Reading an antibody interface on a Clostridium DUF3888 protein

An aspartate on a short helix, flanked by tyrosines, is the most distinctive residue of this site on the DUF3888 domain-containing protein from Clostridium. The binder is an antibody Fv, and residues marked VH or VL belong to it, numbered sequentially along each chain. All structures and binding changes here are computed by a predictive model, not measured.

Target: MMLLRPTIQQGVDDYYKRYFTETPGVGSGPVEILDIRKDSNGGYDITVNVLPYYGPHNSVGKDQMLLYVTENSTEIKSFQHLESYEIYGSYQDYIIQWPPS

Starting Fv: VH: QVQLVQSGGEVKKPGASVKVSCKASGYILDRTYLSWVRQAPGQGLEWMGWIILKRGVANYEQKFQGRVTMTTDTSTGTAYMELRSLTSDDTAVYYCARIARDEYSYDLISVLDVWGQGTTVTVSS VL: DIQLTQSPDSLAVSLGERATINCKSSQSLYNSNEQINELAWYQQKPGQPPKLLIYWASTRESGVPDRFSGSGSGTDFTLTISSLQAEDVAVYYCQQLLLRPRTFGGGTKVDIK

Backbone model:
């Protein structure tokens, strides 16, 4: 889990940078592993759901990623935005426009 | 310390447009938000939207979507607000104001801590 | 939209006496994720732009005199001027910061009695 978080954060940053003035974090937040499949080359296809957030508990959305993990690398194969959540207070001024859902 | 200096008052006819400038000076952070707020005579305050001074990225309140355009000139540190299709209901003092940030975290606080002097726009036939 | 109702519309207070201004929100302004009440107070003296006094219901902005204090939570908030000074003659506005559009109260005019 800890090893995947930098790659997950990069996926979130790449998706949200056109929607938000500052991209939300994954940090120590929840990551749900939905599926793990080993391929014939010794790599793993890992499907995760994540809840990117601002501050302590302001989740902005639910996103799904397909990660390809090898001994020496992690890359993002796909990114799908599943849901946007309402947020409150000052973090509303980080939003340029909501992503389509 | 940041100072905001606005352009002078204007008189417009219904249907015209107005463009108000707001020049920021002093220590300007890269992600400085300038908001536009108006106040009709004898009325309260109405938030119109914001723009990030050095990026030119803007967000408008729904009421003004389609009639307002906010822009910046990053070389001069100047923000502009243009309001189109004016009616007498748009007669107001227009303020630019900085959205505050927490001194330590740099998170937005979304209150308006530095204000320009205001620009009176009068729409009359 | 969140509506803010200020009361009274105007008040007159003798110099050195307490002024109390109320702001009531149509819904709670408590942000449980940040554990703060999303309410601010501004002062607007005649012929001047507004000036920030209080944010997060009770946090005084730097440079604001100690006689200004904010209190309350949820839907009911109060601005108190503990000892009114001549320079405090102004209209006072509350503002909610919980949801967009960011709305202001209608204002309370404070005069010297």
């Amino acid at each position: 889990m800890m090893l995947l978080r930098p790659t997950i954060q990069q996926g979130v940053d790449d998706y949200y940078k056109r929607y938000f003035t500052e991209t939300p974090g994954v940090g120590s937040g929840p990551v749900e592993i939905l599926d793990i499949r080993k391929d014939s080359n010794g790599g793993y296809d890992i499907t995760v759901n994540v809840l990117p957030y601002y501050g302590p508990h302001n989740s902005v959305g639910k996103d799904q990623m397909l990660l390809y993990v090898t001994e020496n690398s992690t890359e993002i194969k796909s990114f799908q935005h599943l849901e946007s959540y309402e947020i409150y207070g000052s973090y509303q001024d980080y939003i340029i426009q909501w992503p389509p859902s | 310390q940041v100072q905001l200096v606005q352009s002078g008052g204007e008189v417009k006819k219904p249907g015209a447009s107005v463009k108000v400038s707001c020049k920021a000076s002093g220590y300007i952070l890269d992600r400085t938000y300038l908001s536009w707020v108006r106040q009709a005579p004898g009325q309260g305050l109405e938030w119109m939207g914001w723009i990030i001074l050095k990026r030119g990225v803007a967000n408008y309140e729904q009421k003004f979507q389609g009639r307002v355009t906010m822009t910046t000139d990053t070389s001069t540190g100047t923000a502009y607000m243009e309001l189109r299709s004016l009616t007498s209901d748009d007669t107001a003092v227009y303020y630019c104001a900085r959205i505050a940030r927490d001194e330590y975290s740099y998170d937005l606080i979304s209150v308006l801590d530095v204000w320009g002097q205001g620009t009176t726009v009068t729409v009359s036939s | 939209d969140i509506q803010l109702t200020q009361s009274p519309d105007s008040l007159a207070v003798s110099l050195g006496e307490r002024a109390t201004i109320n702001c009531k929100s149509s819904q709670s302004l408590y942000n449980s994720n940040e554990q703060i009440n999303e309410l601010a107070w501004y002062q607007q003296k005649p012929g001047q732009p507004p000036k920030l006094l209080i944010y997060w219901a009770s946090t005084r902005e730097s440079g604001v005199p100690d006689r200004f204090s904010g209190s309350g939570s949820g839907t009911d908030f109060t601005l108190t001027i503990s000892s009114l000074q001549a320079e405090d003659v102004a209209v006072y506005y509350c503002q909610q910061l919980l949801l967009r559009p960011r709305t202001f109260g209608g204002g309370t005019k404070v005069d010297i009695k």

That aspartate is target Asp93, on the helix from Ser90 to Tyr94, where CDR-H3 and CDR-L3 meet. CDR-H1 and CDR-H2 reach the target loop bearing Thr21 and Glu22, and CDR-L1 reaches Pro56 to Asn58. Each mutant is built on, and compared with, the parent sequence, meaning the best design so far.

VH Ser110, in CDR-H3, rests against target Ser90 and hydrogen bonds to Asp93. Before VH Ser110Val goes on the order sheet, does it hurt binding?

Prediction: Yes, binding suffers. Valine touches both target residues but has no hydroxyl to offer Asp93, which probably costs it in this setting.

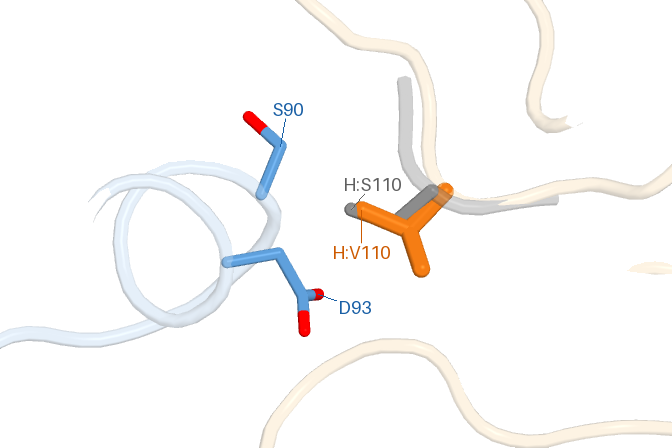
VH Ser110Val beside target Ser90 and Asp93, with the old side chain gray, the new one orange and the target blue. Only one of the repeated predictions is pictured each time, with dashes for its possible hydrogen bonds; a bond that most other predictions lack is treated as absent in the text.

VL Leu97, in CDR-L3, only grazes target Gly89 and Ser90. What does VL Leu97Ser do to the interaction?

Prediction: It loosens it. Serine also makes little contact, and VL Arg102 loses its hydrogen bond to the target Gly89 backbone, though other contacts form nearby. Leucine may help hold the loop in shape.

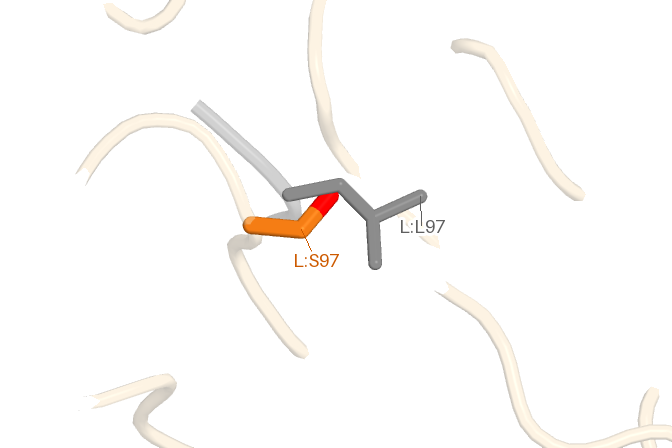
VL Leu97Ser, with no target residue near enough to draw.

VL Glu38, in CDR-L1, lies against target Gly89. How would binding shift with VL Glu38Leu?

Prediction: It would likely weaken. Leucine scarcely reaches Gly89, and VL Glu34 loses its hydrogen bond to target Asn58. An acidic side chain may support this loop better than a hydrophobic one.

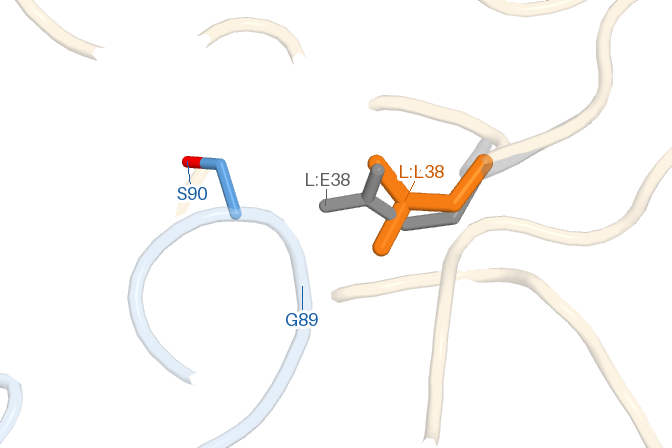
VL Glu38Leu near target Gly89 and Ser90.

VH Arg55, in CDR-H2, hydrogen bonds to the backbone of target Thr21. Is there any benefit from VH Arg55Ser?

Prediction: No benefit, no harm. Serine makes no lasting contact, and VH Asn59 loses its bond to the target Ile95 backbone. Neither bond seems to contribute much.

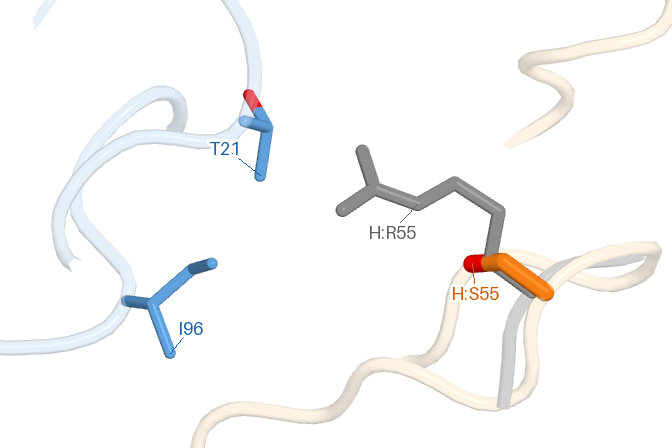
VH Arg55Ser with target Thr21 and Ile96.

VH Tyr106, in CDR-H3, has no consistent contact with the target. What is the net effect of VH Tyr106Met?

Prediction: No net effect. Methionine stays clear of the target too, so the ring appears dispensable. The starting design remains the parent sequence.

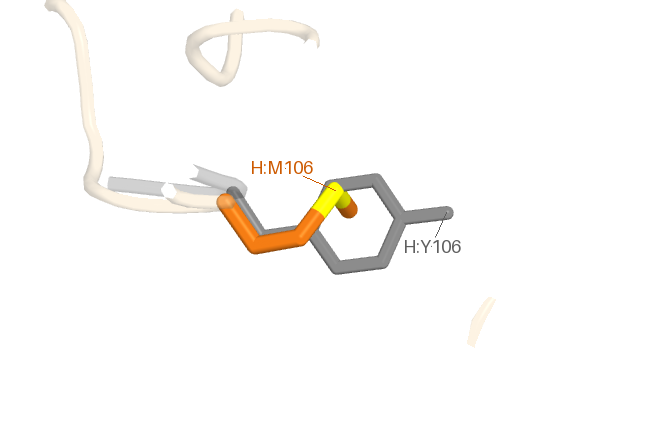
VH Tyr106Met, with no target residue within drawing range.

The next mutant changes VH Tyr106 along with VL Leu98, which leans on target Tyr88 and shares a backbone hydrogen bond with Gly89. Would VH Tyr106Gly/VL Leu98Phe raise or lower binding?

Prediction: Raise it, most likely. Phenylalanine keeps both contacts, while glycine makes none. VH Asp107 now packs against target Tyr91, and the VH Ser110 backbone bonds to Ser90. An aromatic partner may suit Tyr88, or glycine may let CDR-H3 settle closer; the two cannot be separated here. Both replacements enter the parent sequence.

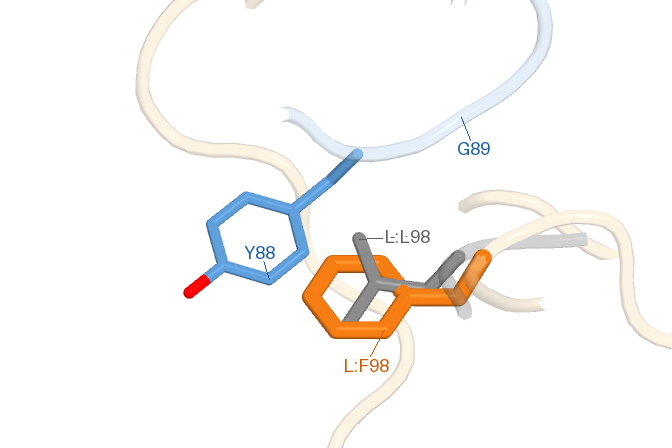
VL Leu98Phe beside target Tyr88 and Gly89.

VH Arg31, in CDR-H1, forms a salt bridge with target Glu22. VH Leu108, in CDR-H3, packs against target Asp93 and Tyr94, its backbone bonding to Ser90 and Tyr94. Does VH Arg31His/Leu108Gln hurt binding?

Prediction: Yes, it does. Histidine barely reaches Glu22. Glutamine gains a hydrogen bond to Asp93 but gives up the backbone bond to Tyr94, while VH Trp50 loses its bond to Asp93 and VH Asp107 leaves Tyr91. The missing salt bridge, a polar group in place of hydrophobic packing, or both could be responsible.

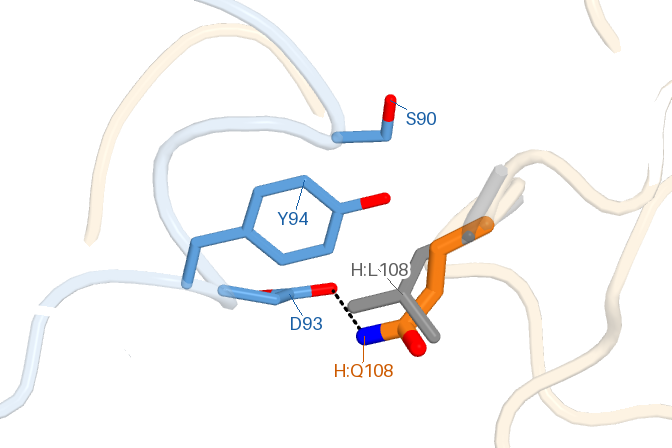
VH Leu108Gln among target Ser90, Asp93 and Tyr94.

VH Ser110 engages target Ser90 and Asp93, and VL Phe98 engages Tyr88 and Gly89. What does VH Ser110Gln/VL Phe98Asn do to the interaction?

Prediction: It loosens it greatly. The model cannot place the antibody with confidence, so there are no new contacts to read. Glutamine may crowd the helix, and asparagine offers Tyr88 little hydrophobic surface, but both explanations are guesses.

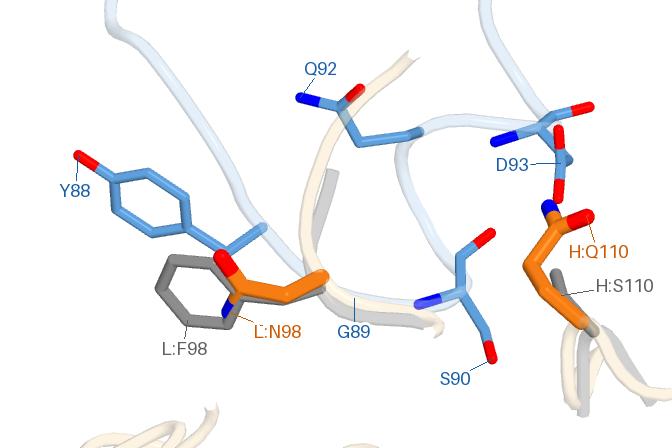
VH Ser110Gln/VL Phe98Asn laid onto the parent's pose, with target Tyr88, Gly89, Ser90, Gln92 and Asp93.

VH Ile109 just brushes target Ser90, and VL Leu99 rests on target Tyr88. How would binding shift with VH Ile109Ser/VL Leu99Arg?

Prediction: It would likely weaken. Arginine keeps the Tyr88 contact and adds a salt bridge to target Glu86, but the VH Ser110 backbone loses its bond to Ser90. Serine at VH 109 still hardly meets the target and may support CDR-H3 less well. Whichever replacement is at fault, a new salt bridge does not guarantee a gain.

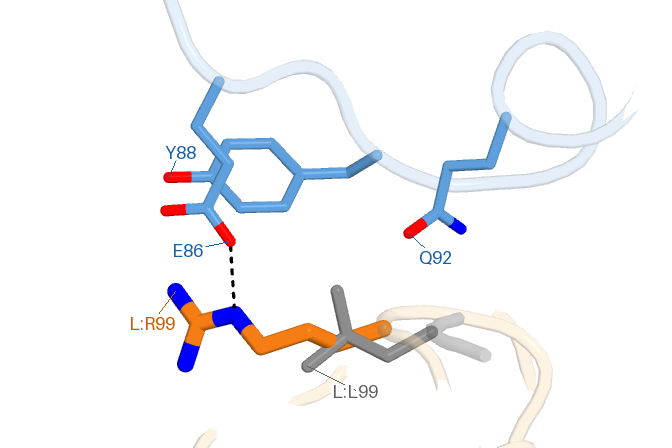
VL Leu99Arg with target Glu86, Tyr88 and Gln92.

In the parent sequence, VH Ser110 bonds to target Ser90 and Asp93, and VL Glu38 touches target Gly89. Any benefit from VH Ser110Val/VL Glu38Asp?

Prediction: No benefit, but no harm. Valine keeps the backbone bond to Ser90 and packs against Asp93, while aspartate keeps the charge but barely reaches Gly89. The same valine was unfavorable earlier, so the changed parent or the accompanying aspartate may compensate. The contacts do not settle which.

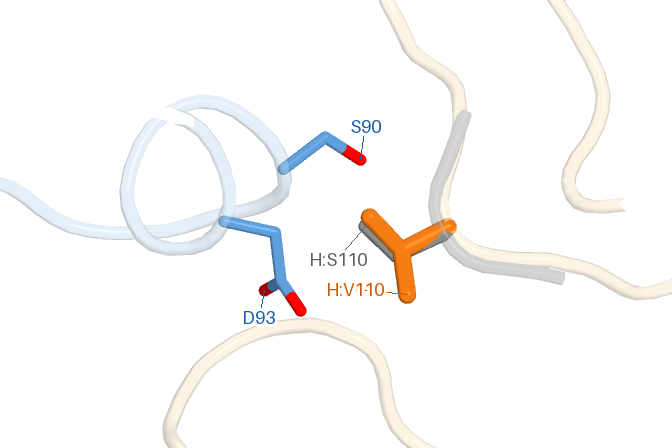
VH Ser110Val next to target Ser90 and Asp93.

VH Trp50, in CDR-H2, covers target Thr21 and Asp93 and hydrogen bonds to the latter. VH Asp107 bonds to and packs against target Tyr91. What is the net effect of VH Trp50His/Asp107Leu?

Prediction: No net effect. Histidine leaves Thr21 but stays on Asp93, bonding to its backbone. Leucine trades a hydrogen bond for packing among target Tyr54, Tyr91 and Tyr94, a plausible home for a hydrophobic group. Both changes may be neutral, or they may cancel.

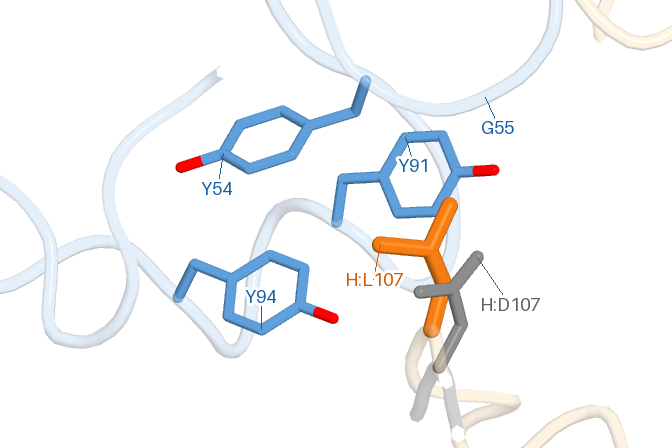
VH Asp107Leu with target Tyr54, Gly55, Tyr91 and Tyr94.

VL Asn33, in CDR-L1, touches and hydrogen bonds to target Asn58, while VL Phe98 meets target Tyr88 and Gly89. Would VL Asn33Tyr/Phe98Val raise or lower binding?

Prediction: Lower it, most likely. Tyrosine spreads across target His57, Asn58 and Tyr88, but the hydrogen bonds to Asn58 from this position and VL Glu34 disappear. Valine keeps the Gly89 backbone bond yet falls short of Tyr88. Either loss could explain the decline.

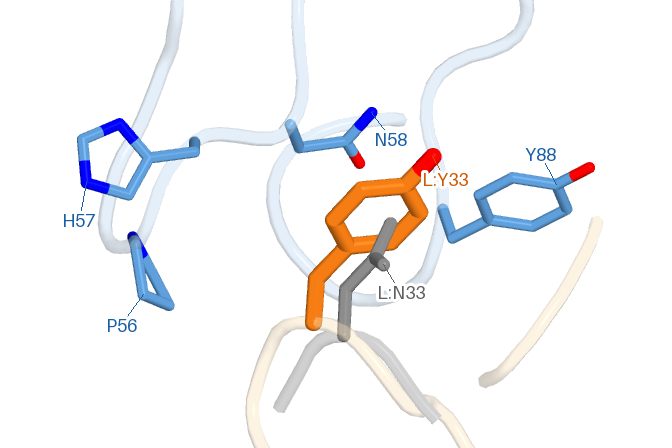
VL Asn33Tyr with target Pro56, His57, Asn58 and Tyr88.

VH Ile52, in CDR-H2, packs against target Thr21. Before we order VH Ile52Asp, does it hurt binding?

Prediction: Yes, severely. Aspartate hardly touches Thr21, and both VH Tyr33 and VH Trp50 lose their hydrogen bonds to target Asp93. A negative charge is probably a poor substitute for hydrophobic packing here, especially with acidic target Glu22 next door.

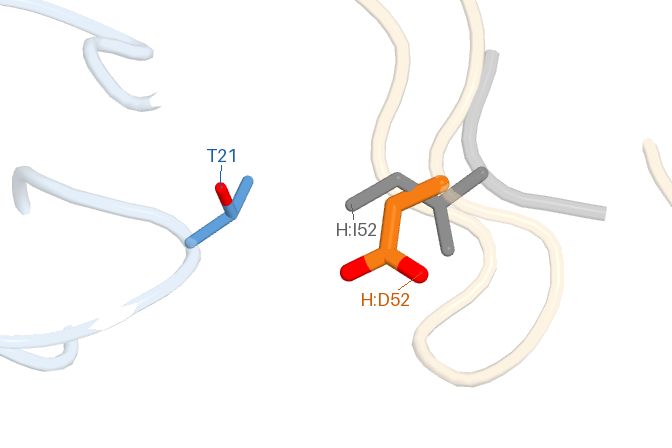
VH Ile52Asp beside target Thr21.

VH Arg101, in CDR-H3, forms a salt bridge with target Glu22. What does VH Arg101Ile do to the interaction?

Prediction: Nothing notable; the interaction holds. Isoleucine makes no stable contact, so this salt bridge appears expendable, perhaps because VH Arg31 also pairs with Glu22.

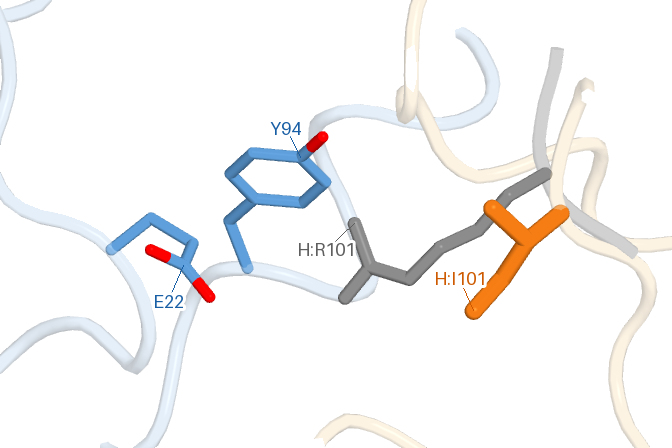
VH Arg101Ile with target Glu22 and Tyr94.

VH Leu108 sits against target Asp93 and Tyr94, with backbone bonds to Ser90 and Tyr94. How would binding shift with VH Leu108Ile?

Prediction: It would probably strengthen. Isoleucine gives up the bond to Ser90 but keeps the one to Tyr94 and extends its packing to Ser90 and Tyr91. VL Asn31 also gains a bond to the target Tyr88 backbone. Branching closer to the backbone seems to fit the helix face better, and this replacement joins the parent sequence.

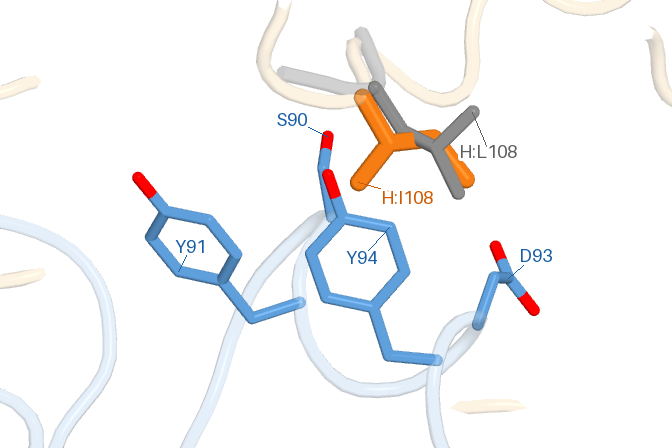
VH Leu108Ile against target Ser90, Tyr91, Asp93 and Tyr94.

VH Asp107 engages target Tyr91. VL Arg100, in CDR-L3, forms a salt bridge with target Asp93 and a backbone hydrogen bond to Gln92. Any benefit from VH Asp107Glu/VL Arg100Met?

Prediction: None; it is a major liability. Glutamate preserves the Tyr91 contacts, although VH Ile108 no longer packs there. Methionine merely rests on Gln92, losing both of arginine's polar links. The lost charge beside Asp93 is the likelier cause, though neither replacement is tested alone.

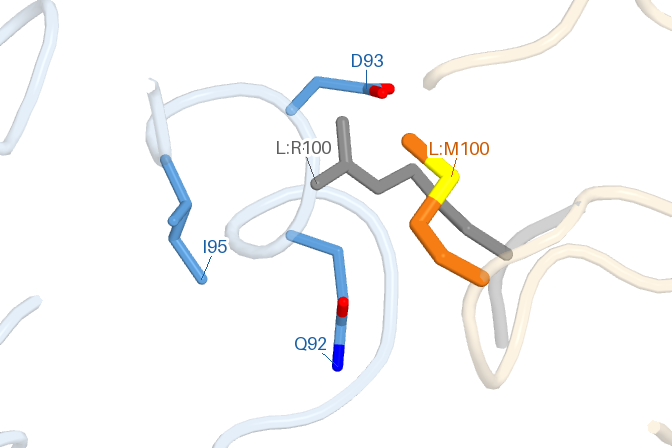
VL Arg100Met with target Gln92, Asp93 and Ile95.

The best design overall carries VH Tyr106Gly/Leu108Ile and VL Leu98Phe. Its interface is modelled with confidence, and it is predicted to bind better than the starting Fv.

Final Fv: VH: QVQLVQSGGEVKKPGASVKVSCKASGYILDRTYLSWVRQAPGQGLEWMGWIILKRGVANYEQKFQGRVTMTTDTSTGTAYMELRSLTSDDTAVYYCARIARDEYSGDIISVLDVWGQGTTVTVSS VL: DIQLTQSPDSLAVSLGERATINCKSSQSLYNSNEQINELAWYQQKPGQPPKLLIYWASTRESGVPDRFSGSGSGTDFTLTISSLQAEDVAVYYCQQLFLRPRTFGGGTKVDIK

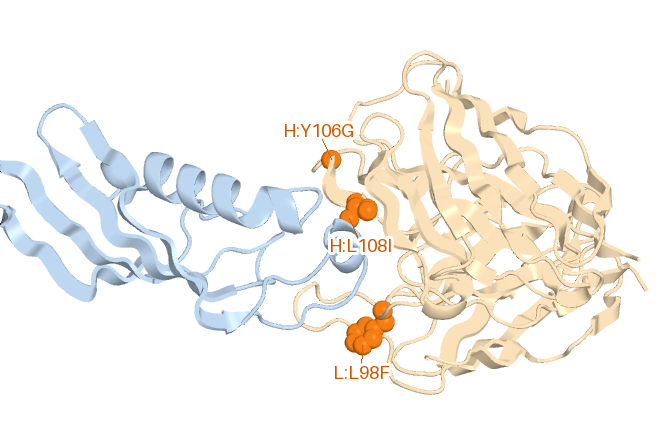
The final complex, with the target pale blue, the binder pale orange and the side chains that differ from the start as orange spheres.

The predictions favor a binder centered on the target helix. They prefer a branched hydrophobic side chain at VH 108, with isoleucine ahead of leucine, and a small one at VH 110, where serine is the safer choice. The best design meets target Asp93 with hydrogen bonds and with positive charge from VL Arg100 and Arg102. On the flanks, the predictions favor hydrophobic packing from VH Ile52 on target Thr21, an acidic residue at VL 38 and leucine at VL 97. Less certainly, they favor a large hydrophobic group at VL 98 against target Tyr88 and hydrogen bonds from CDR-L1 to target Asn58.

VH 55, 101 and 106 appear to tolerate change. The clearest replacement to avoid is aspartate at VH 52. Evidence from double mutants also cautions against removing the charge at VL 100 and against pairing a longer side chain at VH 110 with a small polar one at VL 98.